User: How does this starting design, an 82-residue minibinder, sit on its target, a UpxY family transcription antiterminator from Butyricimonas?

Target: MEQTNWYAIYTAFRAEKRVKERLDQAGIMNYIPLRVVKQVLGGREKQVEVPLFSGCIFVRVTRSEFIRVLSLVGILSFLREGETPITYSDQQMESLRLLNAQANEIEIIEDYIPEYSPVRVVHGELSGLEGELMDDQEICRILVRVPRVGNVIAAVSKDSVVSL

Starting design: MSTEEKVRETVRALVATAKAYNRALDSGSGDKALERFLERRIFALLLKAVELIKEAHKSMSPEEQEEFMNQVHALVERLEAQ

Structure prediction before any mutation:
């Protein structure tokens, strides 16, 4: 039957959490990657959660269910190439979740990055992550590619990865 | 025809096309050309609806925008139940 895929939708500025509430109430599986950042407010340092990708929420639906998503208040559009929505796999979303959940420093690069060799992390806190290995050194960069959203890069031990 | 009515017309076409797509999948015919055509039509109608909603919202207060989207959502639910 019809396969579910992950898609990216856009919300209005700072509406991500409210839209998530509407998605949850509608029974639509969704994910917002958040990270904690330090802000100085009134001379105080405060930790706040901000979306990893501004205005972006991922939803897991079939193509025919997509209209239900877009009929909800606060959703502006969907991420696409031409008229075709960009799809993401369950593995891409799990890899993004693993990177985002760790206390490790991550880097986000929106520019094009050439393809590298696919790998899986098999040891440590990132075990289960699938990505691309950018370096051939003891400590190397692993890339989780999220097309048209961004590239998320973190450091891993080369000993913790295996080729796919 | 008003922009709001154009939205409703587009939503009707979209739901009808989604139902045709599901029927094509359920038939088991394996007609990949038909499946691809209906899939592309769904996306074209989705994009058209997004653009028309943006246009309709230009003349609406935030409260009117929310009421309109509640109406659109209700229309989708009614059509899907048919």
């Amino acid at each position: 039957m019809e396969q579910t895929n992950w898609y990216a939708i856009y919300t209005a500025f700072r509406a991500e959490k409210r839209v998530k509430e509407r998605l949850d109430q509608a029974g639509i599986m969704n994910y917002i990657p958040l990270r904690v950042v330090k802000q100085v407010l009134g001379g105080r340092e405060k930790q706040v959660e901000v979306p990893l990708f501004s205005g972006c929420i991922f939803v897991r639906v079939t193509r025919s269910e997509f209209i239900r998503v877009l009929s909800l208040v606060g959703i502006l559009s969907f991420l696409r190439e031409g008229e075709t929505p960009i799809t993401y796999s369950d593995q891409q979303m799990e890899s993004l979740r693993l990177l985002n959940a760790q206390a490790n420093e991550i880097e986000i690069i929106e520019d094009y990055i050439p393809e590298y060799s696919p790998v899986r992390v098999v040891h440590g806190e990132l075990s289960g992550l699938e990505g691309e290995l950018m370096d051939d050194q003891e400590i190397c960069r692993i890339l989780v590619r999220v097309p048209r959203v961004g590239n998320v890069i973190a450091a891993v031990s080369k000993d913790s990865v295996v080729s796919l | 025809m008003s922009t709001e009515e154009k939205v409703r017309e587009t939503v009707r076409a979209l739901v009808a096309t989604a139902k045709a797509y599901n029927r094509a999948l359920d038939s088991g015919s394996g007609d990949k050309a038909l499946e691809r055509f209906l899939e592309r039509r769904i996306f074209a109608l989705l994009l058209k609806a997004v653009e028309l909603i943006k246009e309709a919202h230009k003349s609406m207060s935030p409260e009117e925008q929310e009421e309109f989207m509640n109406q659109v959502h209700a229309l989708v639910e009614r059509l899907e139940a048919q």

Reply: Three helices meet the target. The binder's Leu14, Leu46 and Val76 surround target Ile67, and Leu46 also reaches target Phe66 and Phe78. Binder Glu39 forms a salt bridge with target Arg63, while binder Asn22 and His73 hydrogen-bond to target Ser64 and Ser71, respectively. All structures and binding effects here come from computed models, not measurements.

User: What does V50W do in the binder's second helix?

Reply: Predicted affinity rises. Val50 touches only target Ser77 and Phe78, whereas Trp50 also covers Val69, Leu70, Ile75 and Leu76 and hydrogen-bonds to the Ile75 backbone. Burying more of this nonpolar patch probably helps. This mutant becomes the running best.

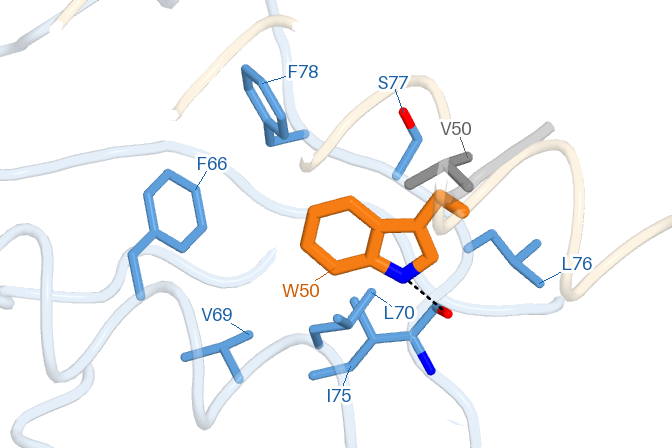
V50W beside target Leu70, Ile75 and Phe78, with the old side chain gray, the new one orange and target residues blue. Throughout, dashed lines are the polar contacts of just the one model drawn; a bond that most other predictions lack is treated as absent in the text.

User: And K19H/W50A on top of that?

Reply: It outperforms in silico by a wide margin and takes over as the running best. Ala50 keeps only target Leu70 from the tryptophan's patch, and position 19, in the first helix, has no lasting contact before or after. Elsewhere, binder Val11 gains target Ile67 and binder His73 gains target Leu72. A small residue may let the helices settle better, but neither substitution can be credited alone.

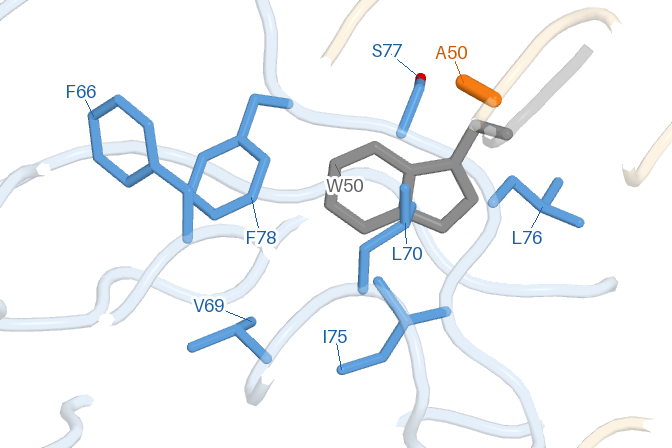
W50A with target Leu70, Ile75 and Phe78.

User: What about L14F in the first helix?

Reply: Predicted affinity falls sharply. Leu14 rests against target Ile67, but with Phe14 the binder cannot be placed reliably. The ring may be too bulky in these surroundings, though there are no new contacts to confirm that.

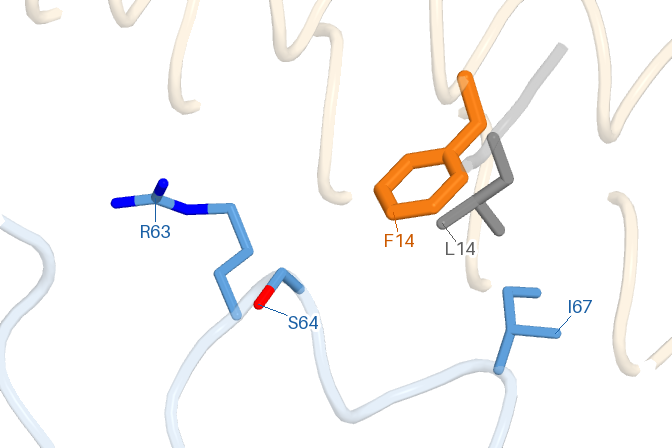
L14F near target Arg63, Ser64 and Ile67.

User: How does E39Q fare?

Reply: It is far less likely to bind, by the model. Glu39, in the second helix, pairs with target Arg63, and the mutant has no dependable binding arrangement. Glutamine is similar in size but neutral, which suggests that the charge matters.

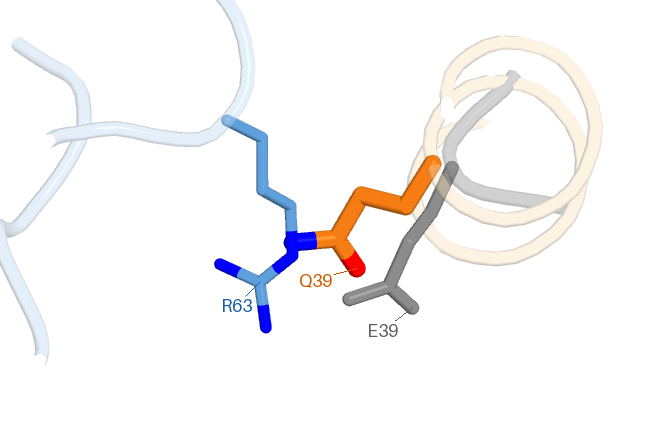
E39Q overlaid on the earlier pose, beside target Arg63.

User: What happens with N22D?

Reply: It is expected to reduce affinity greatly. Asn22, in the first helix, only grazes target Glu2 and Ser64, yet aspartate leaves the complex unresolved. Repulsion from Glu2 is possible, but such light contacts do not establish a cause.

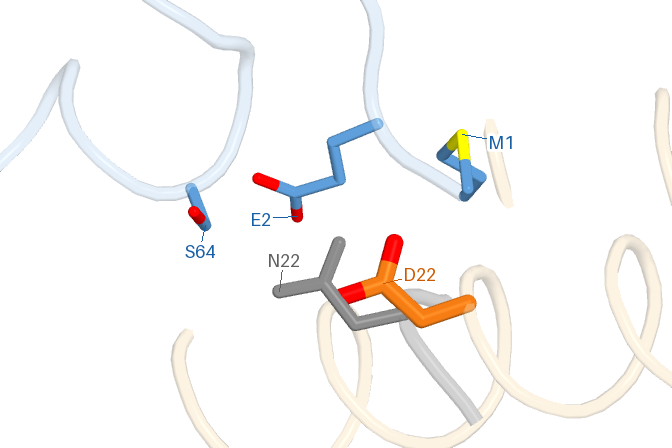
N22D near target Met1, Glu2 and Ser64.

User: And V11L/D26G/I42R?

Reply: This mutant badly underperforms in silico and finds no convincing placement. In the running best, Val11 touches target Ile67, Asp26 brushes target Met1, and Ile42 skims target Arg63 and Phe66. A new arginine could repel Arg63, and glycine could loosen the first helix, but the effects cannot be separated.

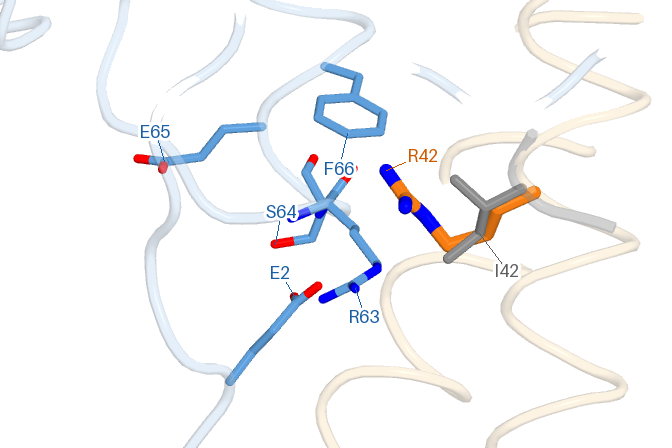
I42R superimposed on the earlier pose, near target Arg63, Glu65 and Phe66.

User: What does L14F/F43D/P62K give?

Reply: It is expected to enhance affinity, and all three substitutions enter the running best. Phe14 extends the leucine's contact with target Ile67 to Ser64 and Phe66. In the second helix, Asp43 gives up the old ring's contact with target Phe66, keeps Thr84 and Pro85, and forms a salt bridge with Arg63. Binder position 62, in the third helix, has no stable contact either way. Since L14F alone was harmful, its effect depends on context. Perhaps removing Phe43 makes room for a ring at 14.

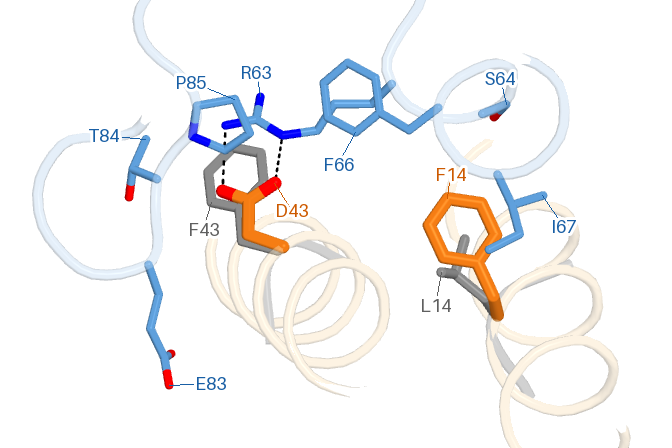
F43D and L14F with target Arg63, Phe66, Ile67 and Pro85.

User: What about N22E?

Reply: Predicted affinity is about level, so the running best keeps Asn22. Glutamate preserves the hydrogen bond that asparagine now makes to target Ser64, while bringing its charge close to target Glu2. An acid is thus tolerated here, so charge alone may not explain the earlier N22D result.

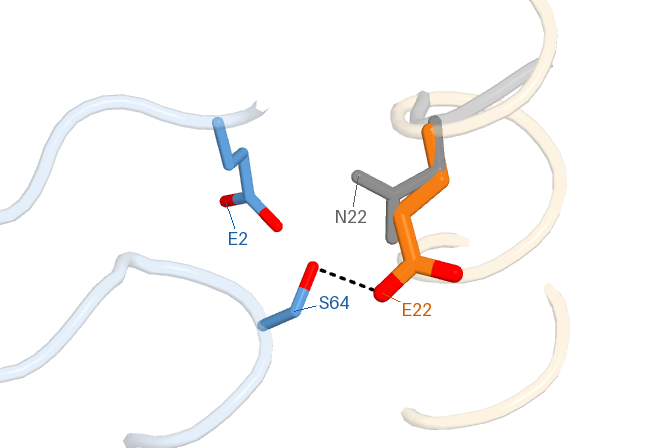
N22E beside target Glu2 and Ser64.

User: And N22K/D43R/H73V?

Reply: By the model, binding becomes much less likely, and no trustworthy complex emerges. The substitutions replace the hydrogen-bond partners of target Ser64 and Ser71 and put a positive charge where Asp43 paired with target Arg63. Any of these could contribute.

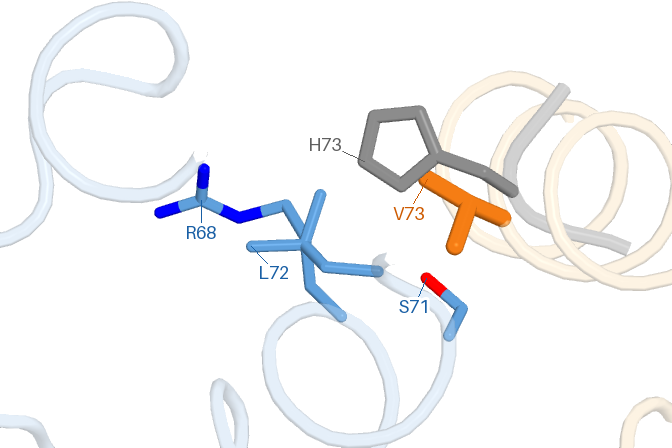
H73V laid onto the earlier pose, near target Arg68, Ser71 and Leu72.

User: How does N70I do in the third helix?

Reply: It roughly ties in silico and is not kept. Asparagine and isoleucine both just brush target Val73, so the added nonpolar surface probably has little to bury itself against.

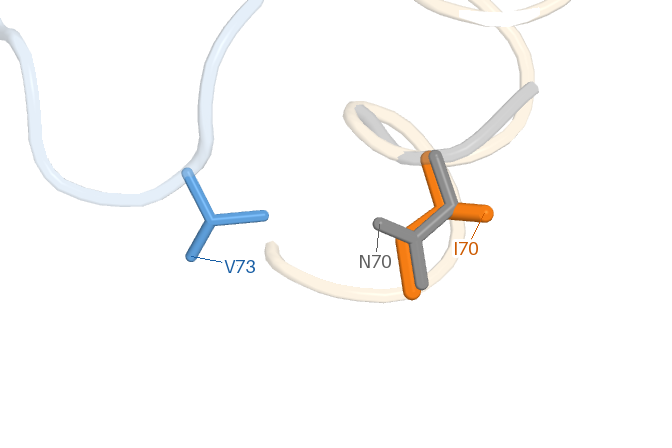
N70I beside target Val73.

User: What comes of N22S/D43W/M69S?

Reply: Predicted affinity falls steeply, and the binder shifts. Ser22 loses the hydrogen bond to target Ser64. Trp43 lies against target Tyr7, Arg63 and Pro85 but cannot form the salt bridge. In the third helix, Ser69 hydrogen-bonds to target Ser71, which methionine simply leaned on. That bond apparently cannot offset the losses, which include binder Phe14 leaving target Ser64 and Phe66.

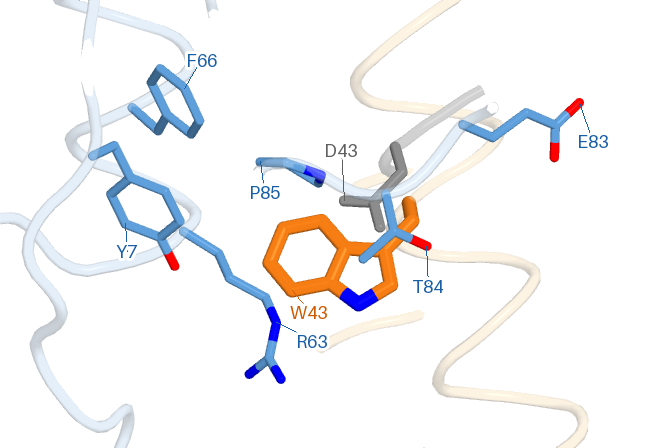
D43W with target Tyr7, Arg63 and Pro85.

User: And A18Y/L46F/H73T?

Reply: It underperforms heavily in silico. Tyr18, in the first helix, keeps alanine's contact with target Ser64 and adds a hydrogen bond to target Glu2. Phe46, in the second, meets the same nonpolar residues as leucine, while Thr73, in the third, still bonds to target Ser71 but loses Leu72. Binder Phe14 also loses target Phe66, and binder Asn22 its bond to Ser64, so the larger side chains may be displacing their neighbours.

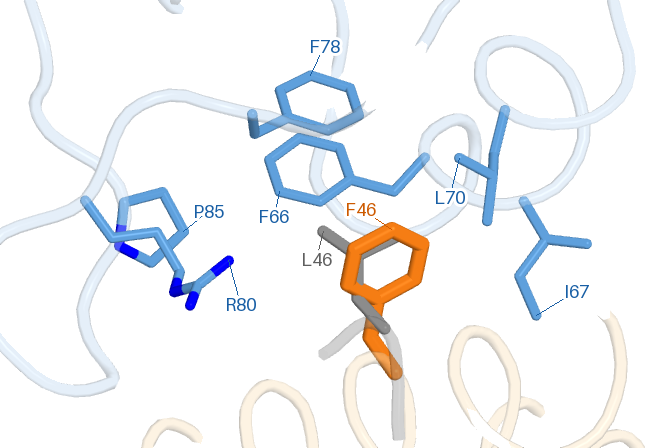
L46F among target Phe66, Ile67, Leu70 and Phe78.

User: What about I42Q/A50Y/V76Q?

Reply: This one is less likely to bind, by the model. Gln42 stays against target Arg63, and Tyr50 reaches beyond target Leu70 to Leu76 and Ser77, bonding to the Leu76 backbone. In the third helix, Gln76 trades valine's packing against target Ile67 and Arg68 for a bond to the Ser64 backbone. The binder moves, and its Val11 and Phe14 also leave Ile67. Uncovering that nonpolar side chain plausibly costs more than the new bonds return.

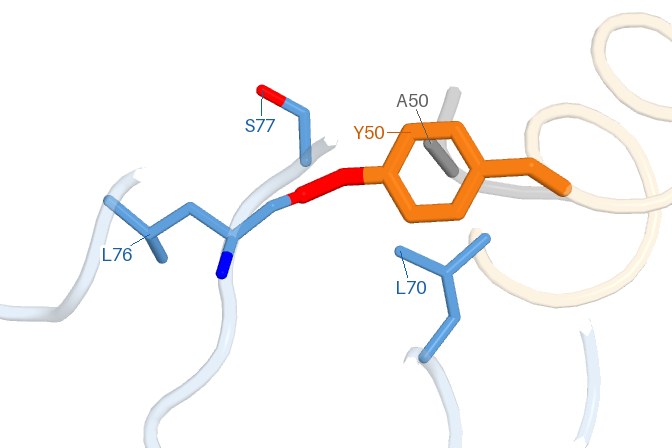
A50Y beside target Leu70, Leu76 and Ser77.

User: How does D43M/L46W compare?

Reply: It is expected to reduce affinity severely, and its position on the target is uncertain. Methionine cannot replace the salt bridge to target Arg63, and tryptophan may overfill the space Leu46 occupies among target Phe66, Ile67, Leu70 and Phe78.

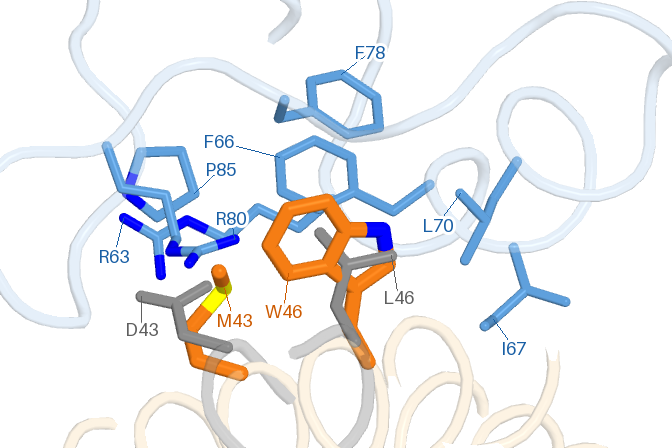
L46W and D43M near target Arg63, Phe66, Leu70 and Phe78.

User: And F14S/L25F/D43N?

Reply: Predicted affinity falls a long way, with no reliable docking. Serine removes the ring lying against target Phe66 and Ile67, asparagine neutralizes a partner of target Arg63, and Phe25 adds bulk where the first helix meets target Glu2. The first two look costly, though none is isolated.

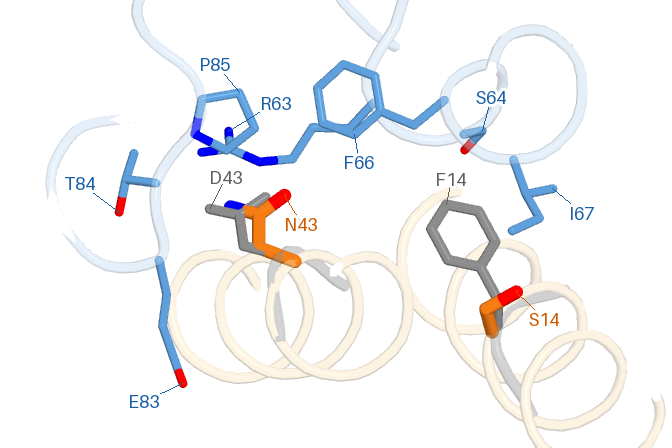
D43N and F14S overlaid on the earlier pose, with target Arg63, Phe66 and Ile67.

User: What does V15I/Y21R/L46G do?

Reply: It is about as likely to bind, by the model, and the running best stands. Gly46 gives up nearly all of leucine's packing. In the first helix, however, Ile15 firms up valine's faint contact with target Ile67, and Arg21 turns tyrosine's packing against target Glu2 into a salt bridge. The backbone of binder Asp43 also bonds to target Arg80. Gains and losses may cancel.

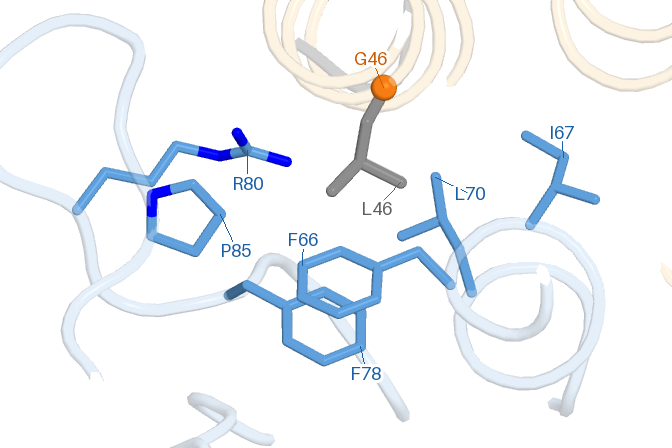
L46G with target Phe66, Leu70, Phe78 and Arg80.

User: What about L25V/D43Y/H73Q?

Reply: In silico it underperforms by a large margin, with the binder displaced. Val25 no longer reaches target Glu2. Tyr43 exchanges the salt bridge to target Arg63 for a bond to the Phe78 backbone, and Gln73 leaves target Ser71 for the Ser64 backbone. Binder Val11 and Phe14 lose packing too, so the new bonds seem to accompany a poorer overall fit.

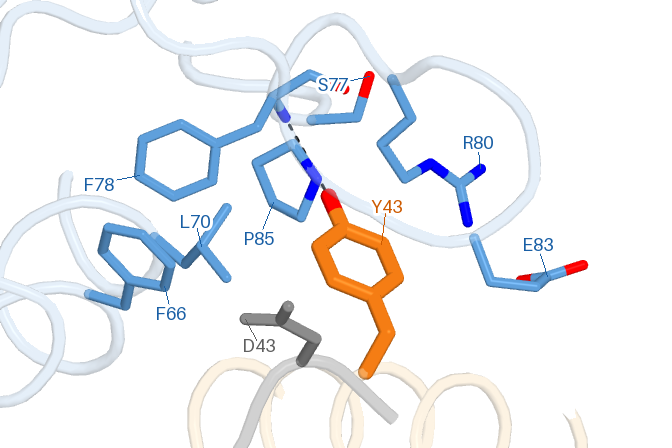
D43Y near target Phe78, Arg80 and Pro85.

User: And F14D?

Reply: Predicted affinity falls. Phe14 covers target Ser64, Phe66 and Ile67, whereas Asp14 holds no consistent contact and the binder sits differently. A charged group probably suits this largely nonpolar spot poorly, since burying it means stripping away water.

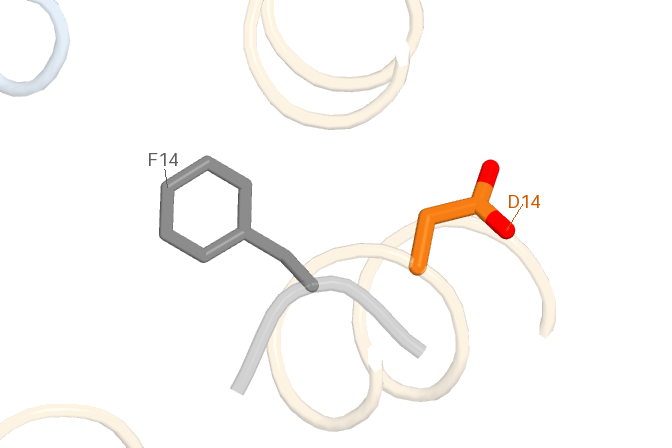
F14D with the old binder laid onto the new pose and no target residue near enough to draw.

User: Which design is best overall?

Reply: The one carrying L14F/K19H/F43D/V50A/P62K relative to the start. Its predicted affinity is far higher, and its interface is modelled with confidence.

Final design: MSTEEKVRETVRAFVATAHAYNRALDSGSGDKALERFLERRIDALLLKAAELIKEAHKSMSKEEQEEFMNQVHALVERLEAQ

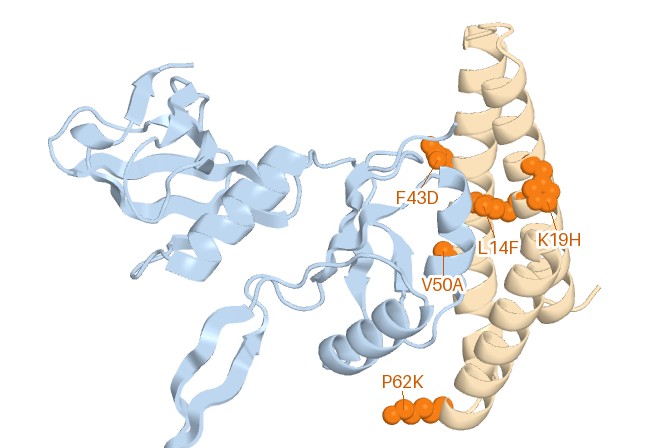
The whole final complex, with the target pale blue, the binder pale orange and side chains that differ from the start as orange spheres.

User: What does this target want from a binder?

Reply: The predictions favor nonpolar cover for target Phe66, Ile67, Leu70 and Phe78, supplied by binder Val11, Phe14, Leu46 and Val76. Size depends on the neighbours: Phe14 is favored in a combination that includes Asp43, and small Ala50, arriving with His19, beats a tryptophan that touches more of the target.

Around that patch, they favor acids at binder positions 39 and 43 facing target Arg63. The evidence is cleanest for Glu39, since Asp43 was only replaced alongside other substitutions, always with a large predicted loss. Binder Asn22 and His73 supply hydrogen bonds to target Ser64 and Ser71, and binder Glu80 pairs with target Arg68, though that pair is untested.

The predictions argue against removing either acid near Arg63, placing aspartate at binder position 14 or 22, or trading packing on target Ile67 for new hydrogen bonds. Less certainly, because the evidence comes from combined substitutions, they also disfavor aromatic bulk at binder position 46.